# Designing a minibinder against an ArsR family regulator

A tyrosine near the end of the target's last helix marks one edge of this site. The rest includes that helix's leucine-rich face and an extended strand near the N-terminus, whose backbone offers hydrogen bonds to a partner strand. The target is an ArsR family regulatory protein from Methanomicrobiales.

Target sequence: MIRQVVLKQVERPVTATRSDDLCWFCDSLGIDNGRDLDHVATKVIISLLENLPDRRGIPVEQIASELAVSGPRVNHHIRNLIETGLVYRHKQKIYIRGSSLRSMIREIRKDTMRILDDLELAAAQLDEAYGIINR

Starting binder, 89 residues: GHPELGEKTLAQFPKGSTLEDAARYLADRLPGTSVADARKKIDASLAAMKKKIPNSKVYLAKFKVGDYNVTLVVTADDKVEIAVIYREN

Folding the sequences together gives this model.
């Protein structure tokens, strides 16, 4: 499975309601890539976030029903959300990765650091190939 | 999101991912390209880099897809490890 981190610089809403703040948060993480015209992926995340901490996970069928979207279409978006590291699937239920917005960001930070570590290794190999002396 | 604001994606591919896997990923994520078109860009960039530094253990395949700048980290045996994608402004 591909693991990815998406970061967008999005202007913070001037008048912040909880809903506007949650949309800004999701947009900043690249949940809506412009191909999801009904914003299904964002709606999934908002629904999960609005039910914290009382939810132990939401069945995919319940998500599809609540959003009035077909099961296959919901599964497409859930797969993409899992790839971004924002949610995970366990025993037919969908969970937010982490137990809070803060802990979700901590997990994204860990993912980012792993990718940067591998990039640093690749950079060192390129330095060697080009004869660049690291000081 | 705001179209003039920066967007960056860091992606880590499973070990053993092929150039075709990377082309499919790009076609799925980025507007205005097909798998075949993305693969052509990957192949051309790698061929050029292998000519410049033929004994390297790793290569950077760099190219544009629309307004997106793409860099793939590719091993000498053509396995893709990482994609860095960004759009400025």
């Amino acid at each position: 499975m591909i693991r990815q981190v998406v970061l967008k610089q999005v202007e913070r809403p001037v008048t912040a309601t909880r809903s506007d703040d949650l949309c800004w948060f999701c947009d900043s993480l690249g949940i809506d890539n412009g191909r999801d015209l009904d914003h299904v992926a964002t709606k999934v995340i908002i629904s999960l976030l609005e039910n914290l901490p009382d939810r132990r996970g939401i069945p995919v069928e319940q998500i599809a029903s609540e959003l009035a979207v077909s099961g296959p279409r919901v599964n497409h978006h859930i797969r993409n959300l899992i790839e971004t590291g924002l949610v995970y699937r366990h025993k037919q239920k969908i969970y937010i990765r982490g137990s809070s917005l803060r802990s979700m960001i901590r997990e994204i930070r860990k993912d980012t650091m792993r990718i940067l570590d591998d990039l640093e290794l690749a950079a060192a190999q390129l330095d060697e190939a080009y004869g660049i002396i690291n000081r | 999101g705001h179209p003039e604001l920066g967007e960056k994606t860091l992606a880590q591919f499973p070990k053993g991912s092929t150039l075709e896997d990377a082309a499919r990923y790009l076609a799925d994520r980025l507007p205005g390209t097909s798998v075949a078109d993305a693969r052509k860009k990957i192949d051309a960039s790698l061929a050029a880099m292998k000519k410049k530094i033929p004994n390297s253990k790793v290569y950077l395949a760099k190219f544009k897809v629309g307004d997106y700048n793409v860099t793939l980290v590719v091993t000498a045996d053509d396995k893709v490890e990482i994609a860095v994608i960004y759009r400025e402004n």

Every structure and outcome here is a computational prediction, and none comes from an assay.

At the start, binder Gly6, Lys8, Leu10 and Gln12, all in the first strand, pair backbone to backbone with target Gln9, Leu7, Val5 and Arg3. Binder Leu10, Ile53, Val58, Leu60, Ile82 and Val84 cover the target helix from Ile115 to Tyr130. Each trial makes substitutions in the best binder so far, the incumbent, and is judged against it.

## 1. Leu10His, Ala27Gln, Leu60Ile

Together, Leu10His, Ala27Gln and Leu60Ile are predicted to be very harmful, leaving no reliable binding pose. In the incumbent, Leu10 rests on target Ile115 and Leu60 on target Leu126, while Ala27 has no lasting contact. A polar histidine and a beta-branched isoleucine could each fit these greasy spots poorly, but their effects cannot be separated.

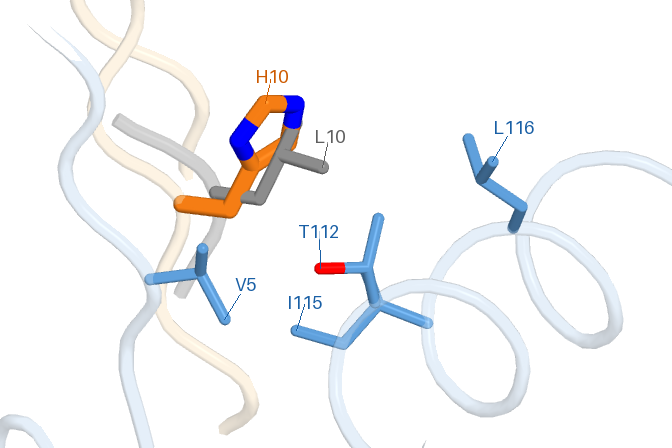
Leu10His overlaid on the earlier pose, with the old side chain gray, the new one orange, and target Val5, Thr112, Ile115 and Leu116 blue. Dashes in these pictures mark polar contacts in a single prediction; some don't hold up in repeat predictions, and the text doesn't count them.

## 2. Gly6Leu, Glu7Ala, Val58Thr

The predicted effect of Gly6Leu, Glu7Ala and Val58Thr is strongly negative, and the variant cannot be placed with confidence. Binder Gly6 normally pairs with target Gln9, and Glu7 lies against target Lys8. Val58, in the binder's second strand, meets target Ala122, Gln125 and Leu126. Threonine puts a hydroxyl on that largely nonpolar patch, which is one plausible cost.

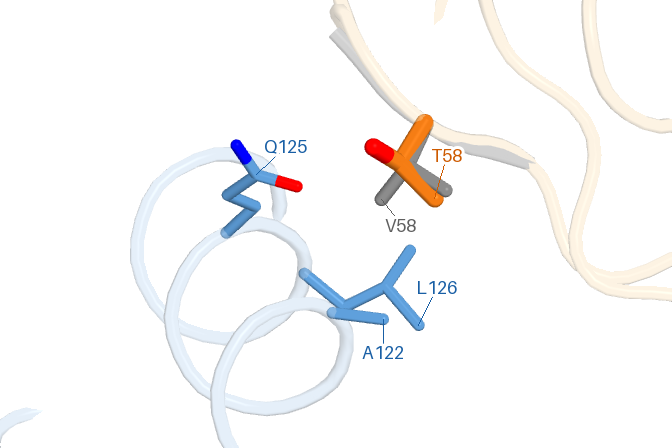
Val58Thr overlaid on the earlier pose, beside target Ala122, Gln125 and Leu126.

## 3. Gly6Val, Leu30Pro, Lys57Arg

Gly6Val, Leu30Pro and Lys57Arg are predicted to be severely harmful, with no dependable complex. Of the original residues, only Gly6 pairs with the target. In the binder's loops, Lys57 grazes target Gln125 and Leu30 has no steady partner. Proline might strain the binder's fold, but the contacts leave the cause open.

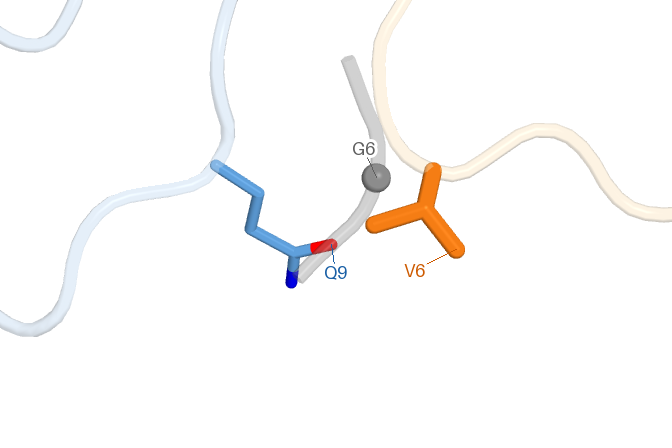
Gly6Val overlaid on the earlier pose, beside target Gln9.

## 4. Thr9Phe, Leu10Phe, Ile82Tyr

For Thr9Phe, Leu10Phe and Ile82Tyr, the predicted effect is sharply negative, and no convincing pose emerges. Binder Thr9 ordinarily meets target Gln4 and Val6, Leu10 meets target Ile115, and fourth-strand Ile82 meets target Asp118 and Leu119. Three aromatic rings may overfill the region where the target's strand and helix both meet the binder.

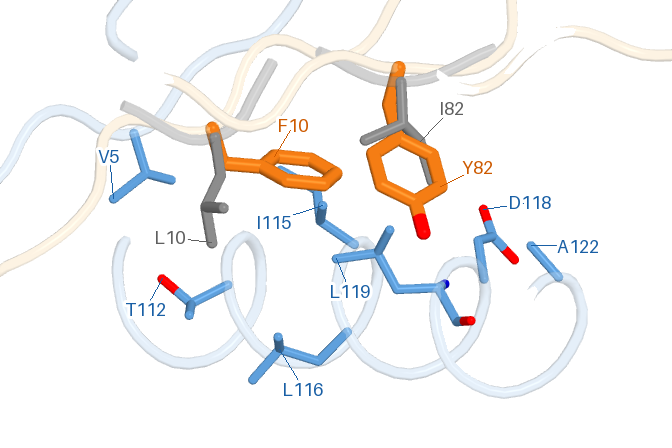
Leu10Phe and Ile82Tyr overlaid on the earlier pose, near target Val5, Ile115, Asp118 and Leu119.

## 5. Ala11Val, Ile53Asp, Leu60Ile

Combining Ala11Val, Ile53Asp and Leu60Ile is predicted to be very harmful, and the pose becomes uncertain. Binder Ala11 only skims the target strand, but loop residue Ile53 leans on target Tyr130. Aspartate is costly to strip of water and probably suits that ring poorly. Leu60Ile, beside target Leu126, is also a suspect again.

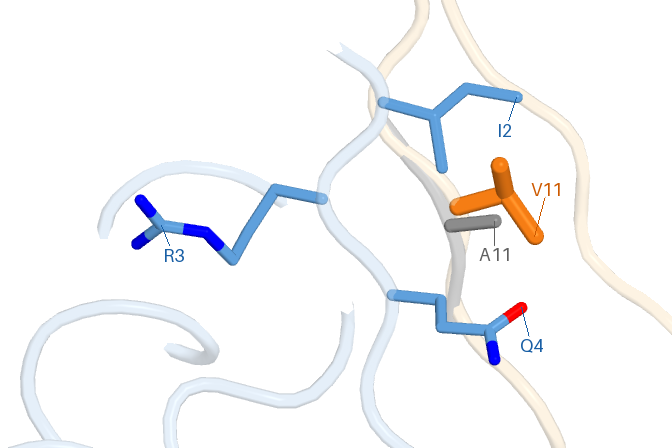
Ala11Val beside target Ile2, Arg3 and Gln4.

## 6. Leu5Tyr, Lys8Ile, Met49Gln

Leu5Tyr, Lys8Ile and Met49Gln are predicted to be helpful, and all three enter the incumbent. Gln49, in the binder's second helix, hydrogen-bonds to target Tyr130, which methionine hardly reaches. Binder Ile8 keeps the backbone bond to target Leu7, and its beta-branching may steady the strand. Binder Tyr5 touches target Gln9 less than leucine does. No single substitution can take the credit.

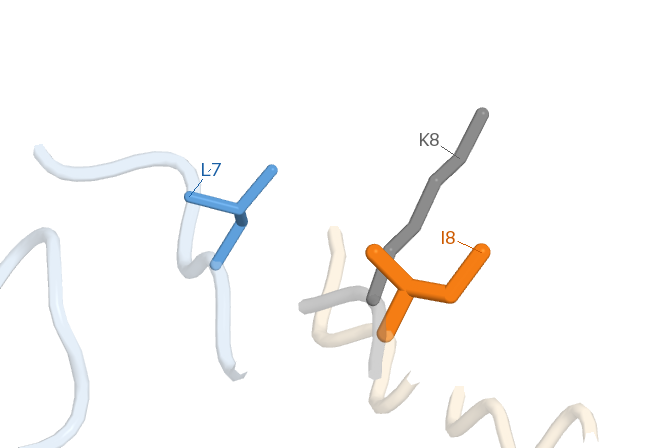
Lys8Ile beside target Leu7.

## 7. Ser56Pro, Ile82Met

The predicted effect of Ser56Pro with Ile82Met is negative. Binder Met82 retains target Asp118 and Leu119 but loses Ile115, and loop residue Pro56 brushes only target Ala129. Binder Leu10 gains target Leu116, yet Ile53 loses target Ala129 and Val58 loses target Ala122 and Gln125. This suggests a looser fit along the helix.

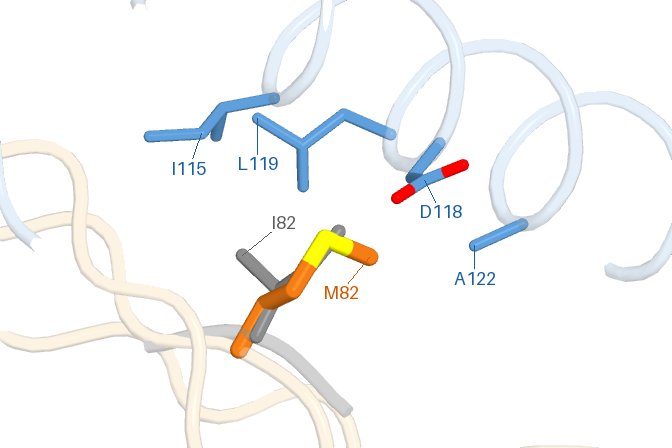
Ile82Met with target Ile115, Asp118, Leu119 and Ala122.

## 8. Ala11Asp, Ile53Ala, Lys57Glu

Ala11Asp, Ile53Ala and Lys57Glu are predicted to be highly harmful, giving no trustworthy pose. Alanine is probably too short to replace binder Ile53 against target Ala129 and Tyr130. The other two positions make only glancing contacts, though added negative charge may be unwelcome near an acidic target helix.

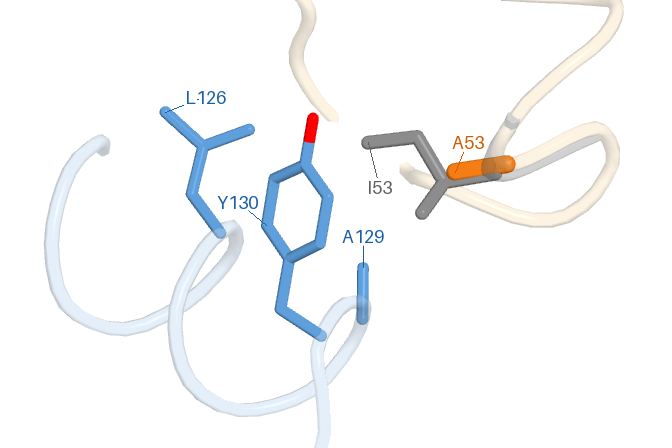
Ile53Ala overlaid on the earlier pose, near target Leu126, Ala129 and Tyr130.

## 9. Ser34Thr, Ile82Leu

Ser34Thr and Ile82Leu are predicted to be harmless but bring no gain, so the incumbent stays. Binder Leu82 still covers target Asp118 and Leu119, although it and binder Gln12 lose target Ile115. Loop position 34 has no steady contact either way. A similarly sized branched side chain seems sufficient at binder position 82.

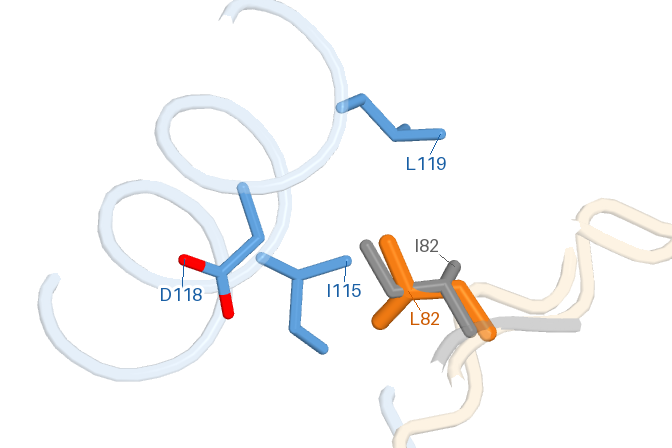
Ile82Leu with target Ile115, Asp118 and Leu119.

## 10. Glu4Ser, Val84Lys

With Glu4Ser and Val84Lys, the predicted effect is neutral, and neither is kept. Binder position 4 grazes target Gln9 before and after. Lys84, in the fourth strand, gives up valine's contact with target Leu119, so that contact appears dispensable.

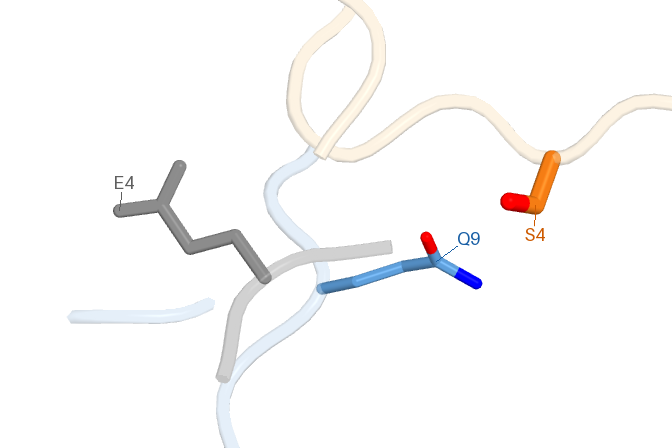
Glu4Ser beside target Gln9, with the old binder overlaid on the new pose.

## 11. Pro3Lys, Ile53Val, Leu60Phe

The predicted effect of Pro3Lys, Ile53Val and Leu60Phe is positive, making this the new incumbent. Where binder Leu60 reaches only target Leu126, the phenylalanine ring also spans target Leu119, Ala122 and Ala123. The small alanines plausibly leave room for it. Binder Val53 preserves the contacts with target Ala129 and Tyr130, while Val84 loses target Leu119.

Binder Lys3, which has the backbone NH that proline lacks, lies against target Glu11 and forms a backbone hydrogen bond with it. Neighbouring binder His2 settles on target Val10, Pro13 and Trp24. Either the longer pairing or the broader helix coverage could explain the gain.

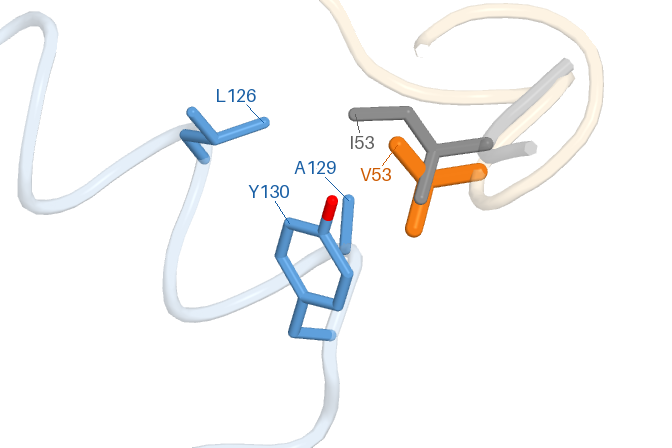
Ile53Val near target Leu126, Ala129 and Tyr130.

## 12. Ala11Arg, Pro14Lys, Ile82Val

Ala11Arg, Pro14Lys and Ile82Val are predicted to be harmless, without displacing the incumbent. Binder Arg11 adds a hydrogen bond to target Gln4 and a salt bridge to target Glu83. However, Lys14 loses target Met1, Val82 loses target Asp118, and binder Phe13 and Tyr25 leave target Ile2. New polar contacts and lost packing seem to cancel.

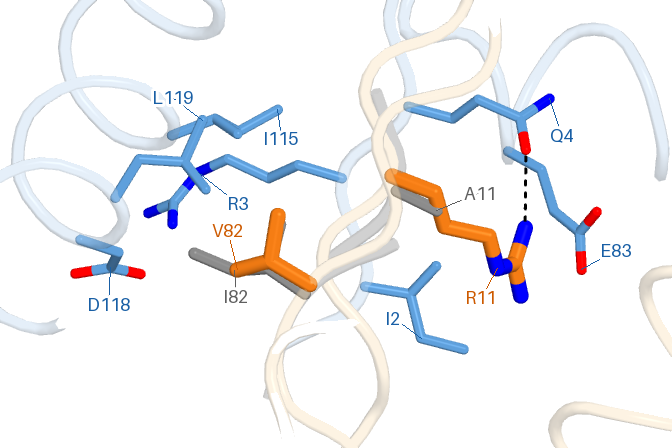
Ala11Arg and Ile82Val with target Gln4, Glu83, Asp118 and Leu119.

## 13. His2Arg, Lys3Met, Ile82Phe

As a set, His2Arg, Lys3Met and Ile82Phe are predicted to be harmful. Binder Arg2 abandons target Val10, Pro13 and Trp24, and Met3 drops the backbone bond to target Glu11. Binder Phe82 keeps isoleucine's partners, but its bulk may disturb nearby residues: binder Gln12 loses target Ile115 and Asp118, and Phe60 loses target Leu119.

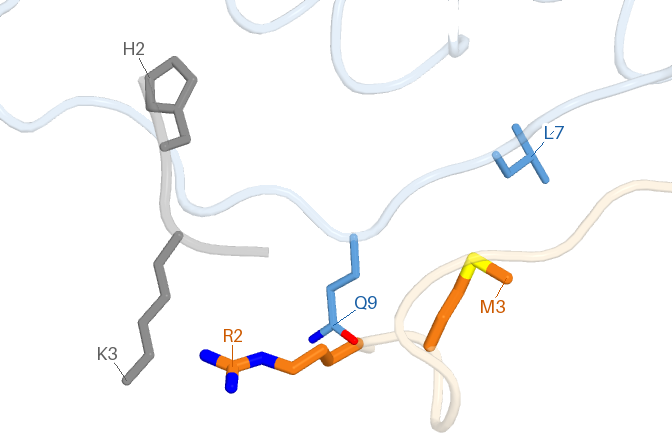
His2Arg and Lys3Met near target Leu7 and Gln9, with the old binder overlaid on the new pose.

## 14. Ile8Asp, Ile82Met

Ile8Asp with Ile82Met has a strongly negative predicted effect, and no credible pose remains. Binder Ile8 pairs with target Leu7 in mid-strand, where aspartate's low strand propensity could be disruptive. Ile82Met still allows a pose in trial 7, so suspicion falls mainly on the aspartate, though the backgrounds differ.

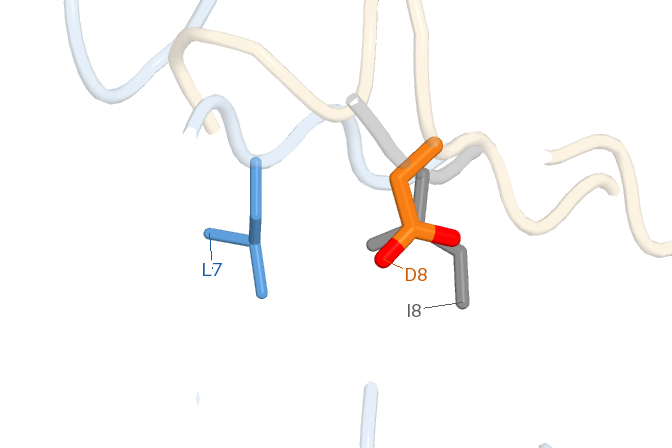
Ile8Asp overlaid on the earlier pose, beside target Leu7.

## 15. Gly6Tyr, Leu30Glu

Gly6Tyr and Leu30Glu are predicted to be helpful, and both are carried forward. The contacts do not show why: binder Tyr6 keeps the backbone bond to target Gln9, Glu30 has no steady partner, and His2 loses target Pro13. Tyrosine may stiffen the strand, or glutamate may suit the loop. Despite trials 2 and 3, binder position 6 evidently does not need glycine.

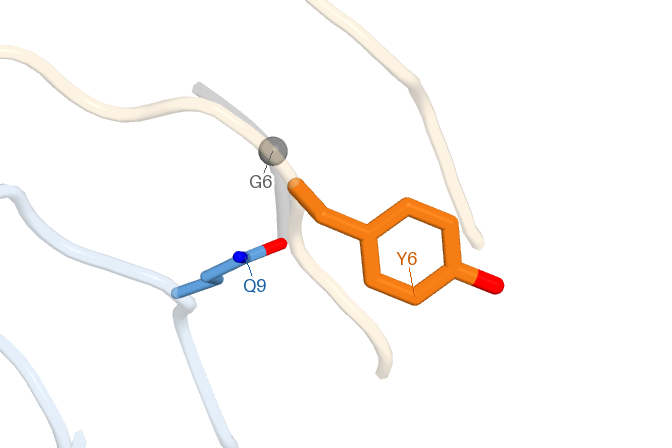
Gly6Tyr beside target Gln9.

## 16. Gln12Glu, Phe13Leu

The pair Gln12Glu and Phe13Leu is predicted to be very harmful, with no reliable placement. Binder Gln12 pairs with target Arg3, touches target Ile115 and hydrogen-bonds to target Asp118. Glutamate lacks the side-chain donor and would likely repel that aspartate. Replacing binder Phe13 may also weaken packing against target Ile2.

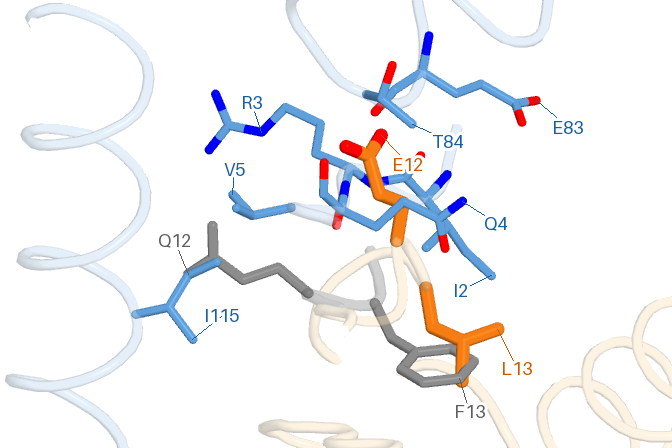
Gln12Glu and Phe13Leu overlaid on the earlier pose, near target Ile2, Arg3 and Ile115.

## 17. Tyr5Asp, Arg29His, Ile82Pro

The predicted effect of Tyr5Asp, Arg29His and Ile82Pro is heavily negative. In this incumbent, Tyr5 pairs with target Gln9 and lies across target Gln9, Val10 and Glu11. Aspartate merely brushes that glutamine, and binder residues 2 to 4 each lose a contact, suggesting a frayed N-terminus. Binder Pro82 keeps its partners but may distort its strand, while position 29 stays marginal.

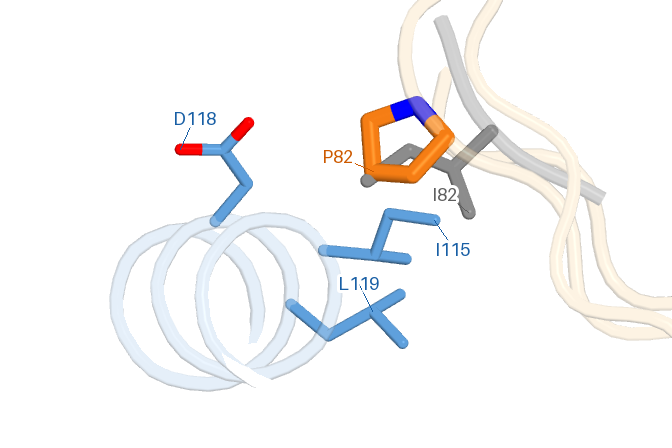
Ile82Pro with target Ile115, Asp118 and Leu119.

## 18. Tyr5Ser, Glu7Gln, Leu10Ile

Tyr5Ser, Glu7Gln and Leu10Ile are predicted to be severely harmful. Binder Ser5 loses tyrosine's backbone bond and broad packing, and His2 leaves target Val10. Binder Ile10 holds target Val5 and Ile115 but misses Leu116, whereas Gln7 still meets target Lys8. Reduced coverage at binder positions 5 and 10 is the likeliest explanation.

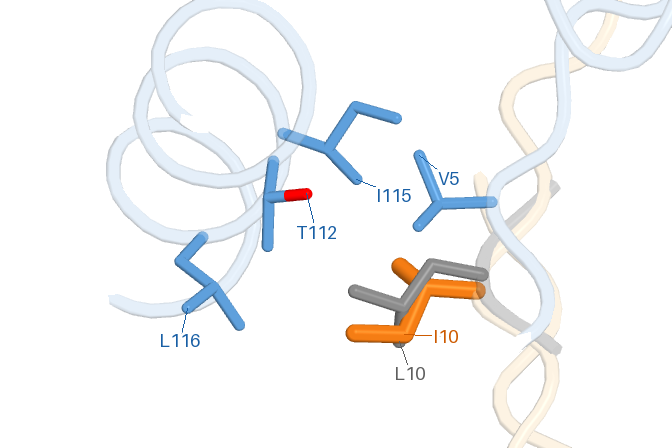
Leu10Ile with target Val5, Thr112, Ile115 and Leu116.

## 19. Tyr5Met, Tyr6His, Ile8Arg

For Tyr5Met, Tyr6His and Ile8Arg, the predicted effect is strongly negative. All three keep their backbone bonds, and His6 even adds packing against target Gln9. But binder Met5 lacks tyrosine's spread over target Gln9 to Glu11, and binder Lys3, Gln49 and Phe60 lose packing against target Glu11, Leu126 and Leu119, respectively. Backbone pairing alone appears insufficient.

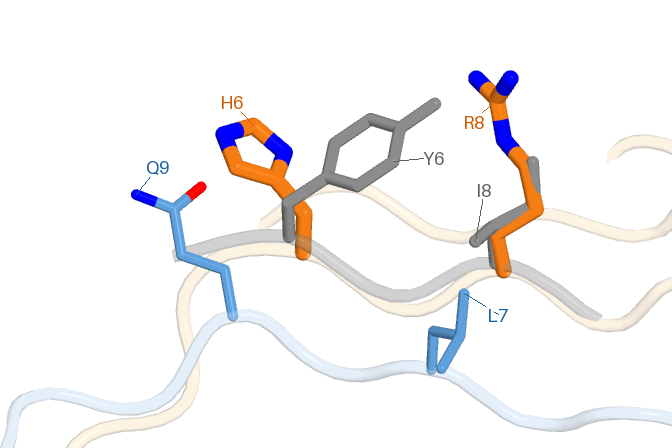
Ile8Arg and Tyr6His beside target Leu7 and Gln9.

## The final design and what the target favors

The best design comes from trial 15 and is predicted to be far better than the start. It carries Pro3Lys, Leu5Tyr, Gly6Tyr, Lys8Ile, Leu30Glu, Met49Gln, Ile53Val and Leu60Phe.

Final sequence: GHKEYYEITLAQFPKGSTLEDAARYLADREPGTSVADARKKIDASLAAQKKKVPNSKVYFAKFKVGDYNVTLVVTADDKVEIAVIYREN

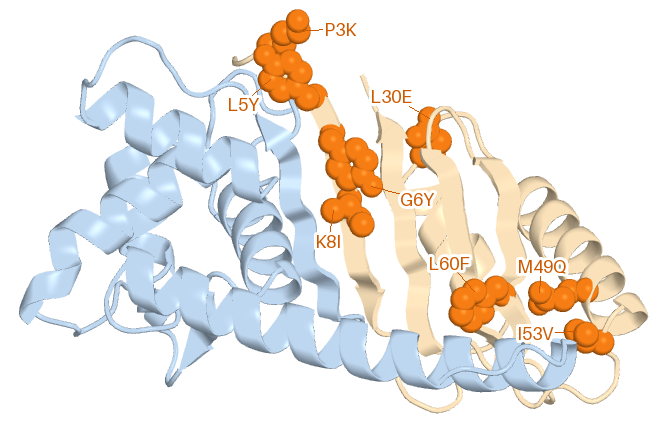
The final complex, with the target pale blue, the binder pale orange and side chains that differ from the start as orange spheres.

The predictions favor backbone pairing along target Arg3 to Glu11, made by binder positions 3, 5, 6, 8, 10 and 12. The preferred side chains are tyrosines at 5 and 6, isoleucine at 8, leucine at 10 against target Ile115 and Leu116, and glutamine at 12 as a donor to target Asp118.

Against the target helix, they favor nonpolar binder residues: phenylalanine at 60, valine at 58, valine or isoleucine at 53 beside target Tyr130, and isoleucine, leucine or valine at 82.

They disfavor charge at binder position 8, acids at 12 and 53, alanine at 53, losing the ring at 5, replacing Leu10, and methionine, proline or aromatics at 82. Because every trial combines substitutions, each of these preferences remains an inference.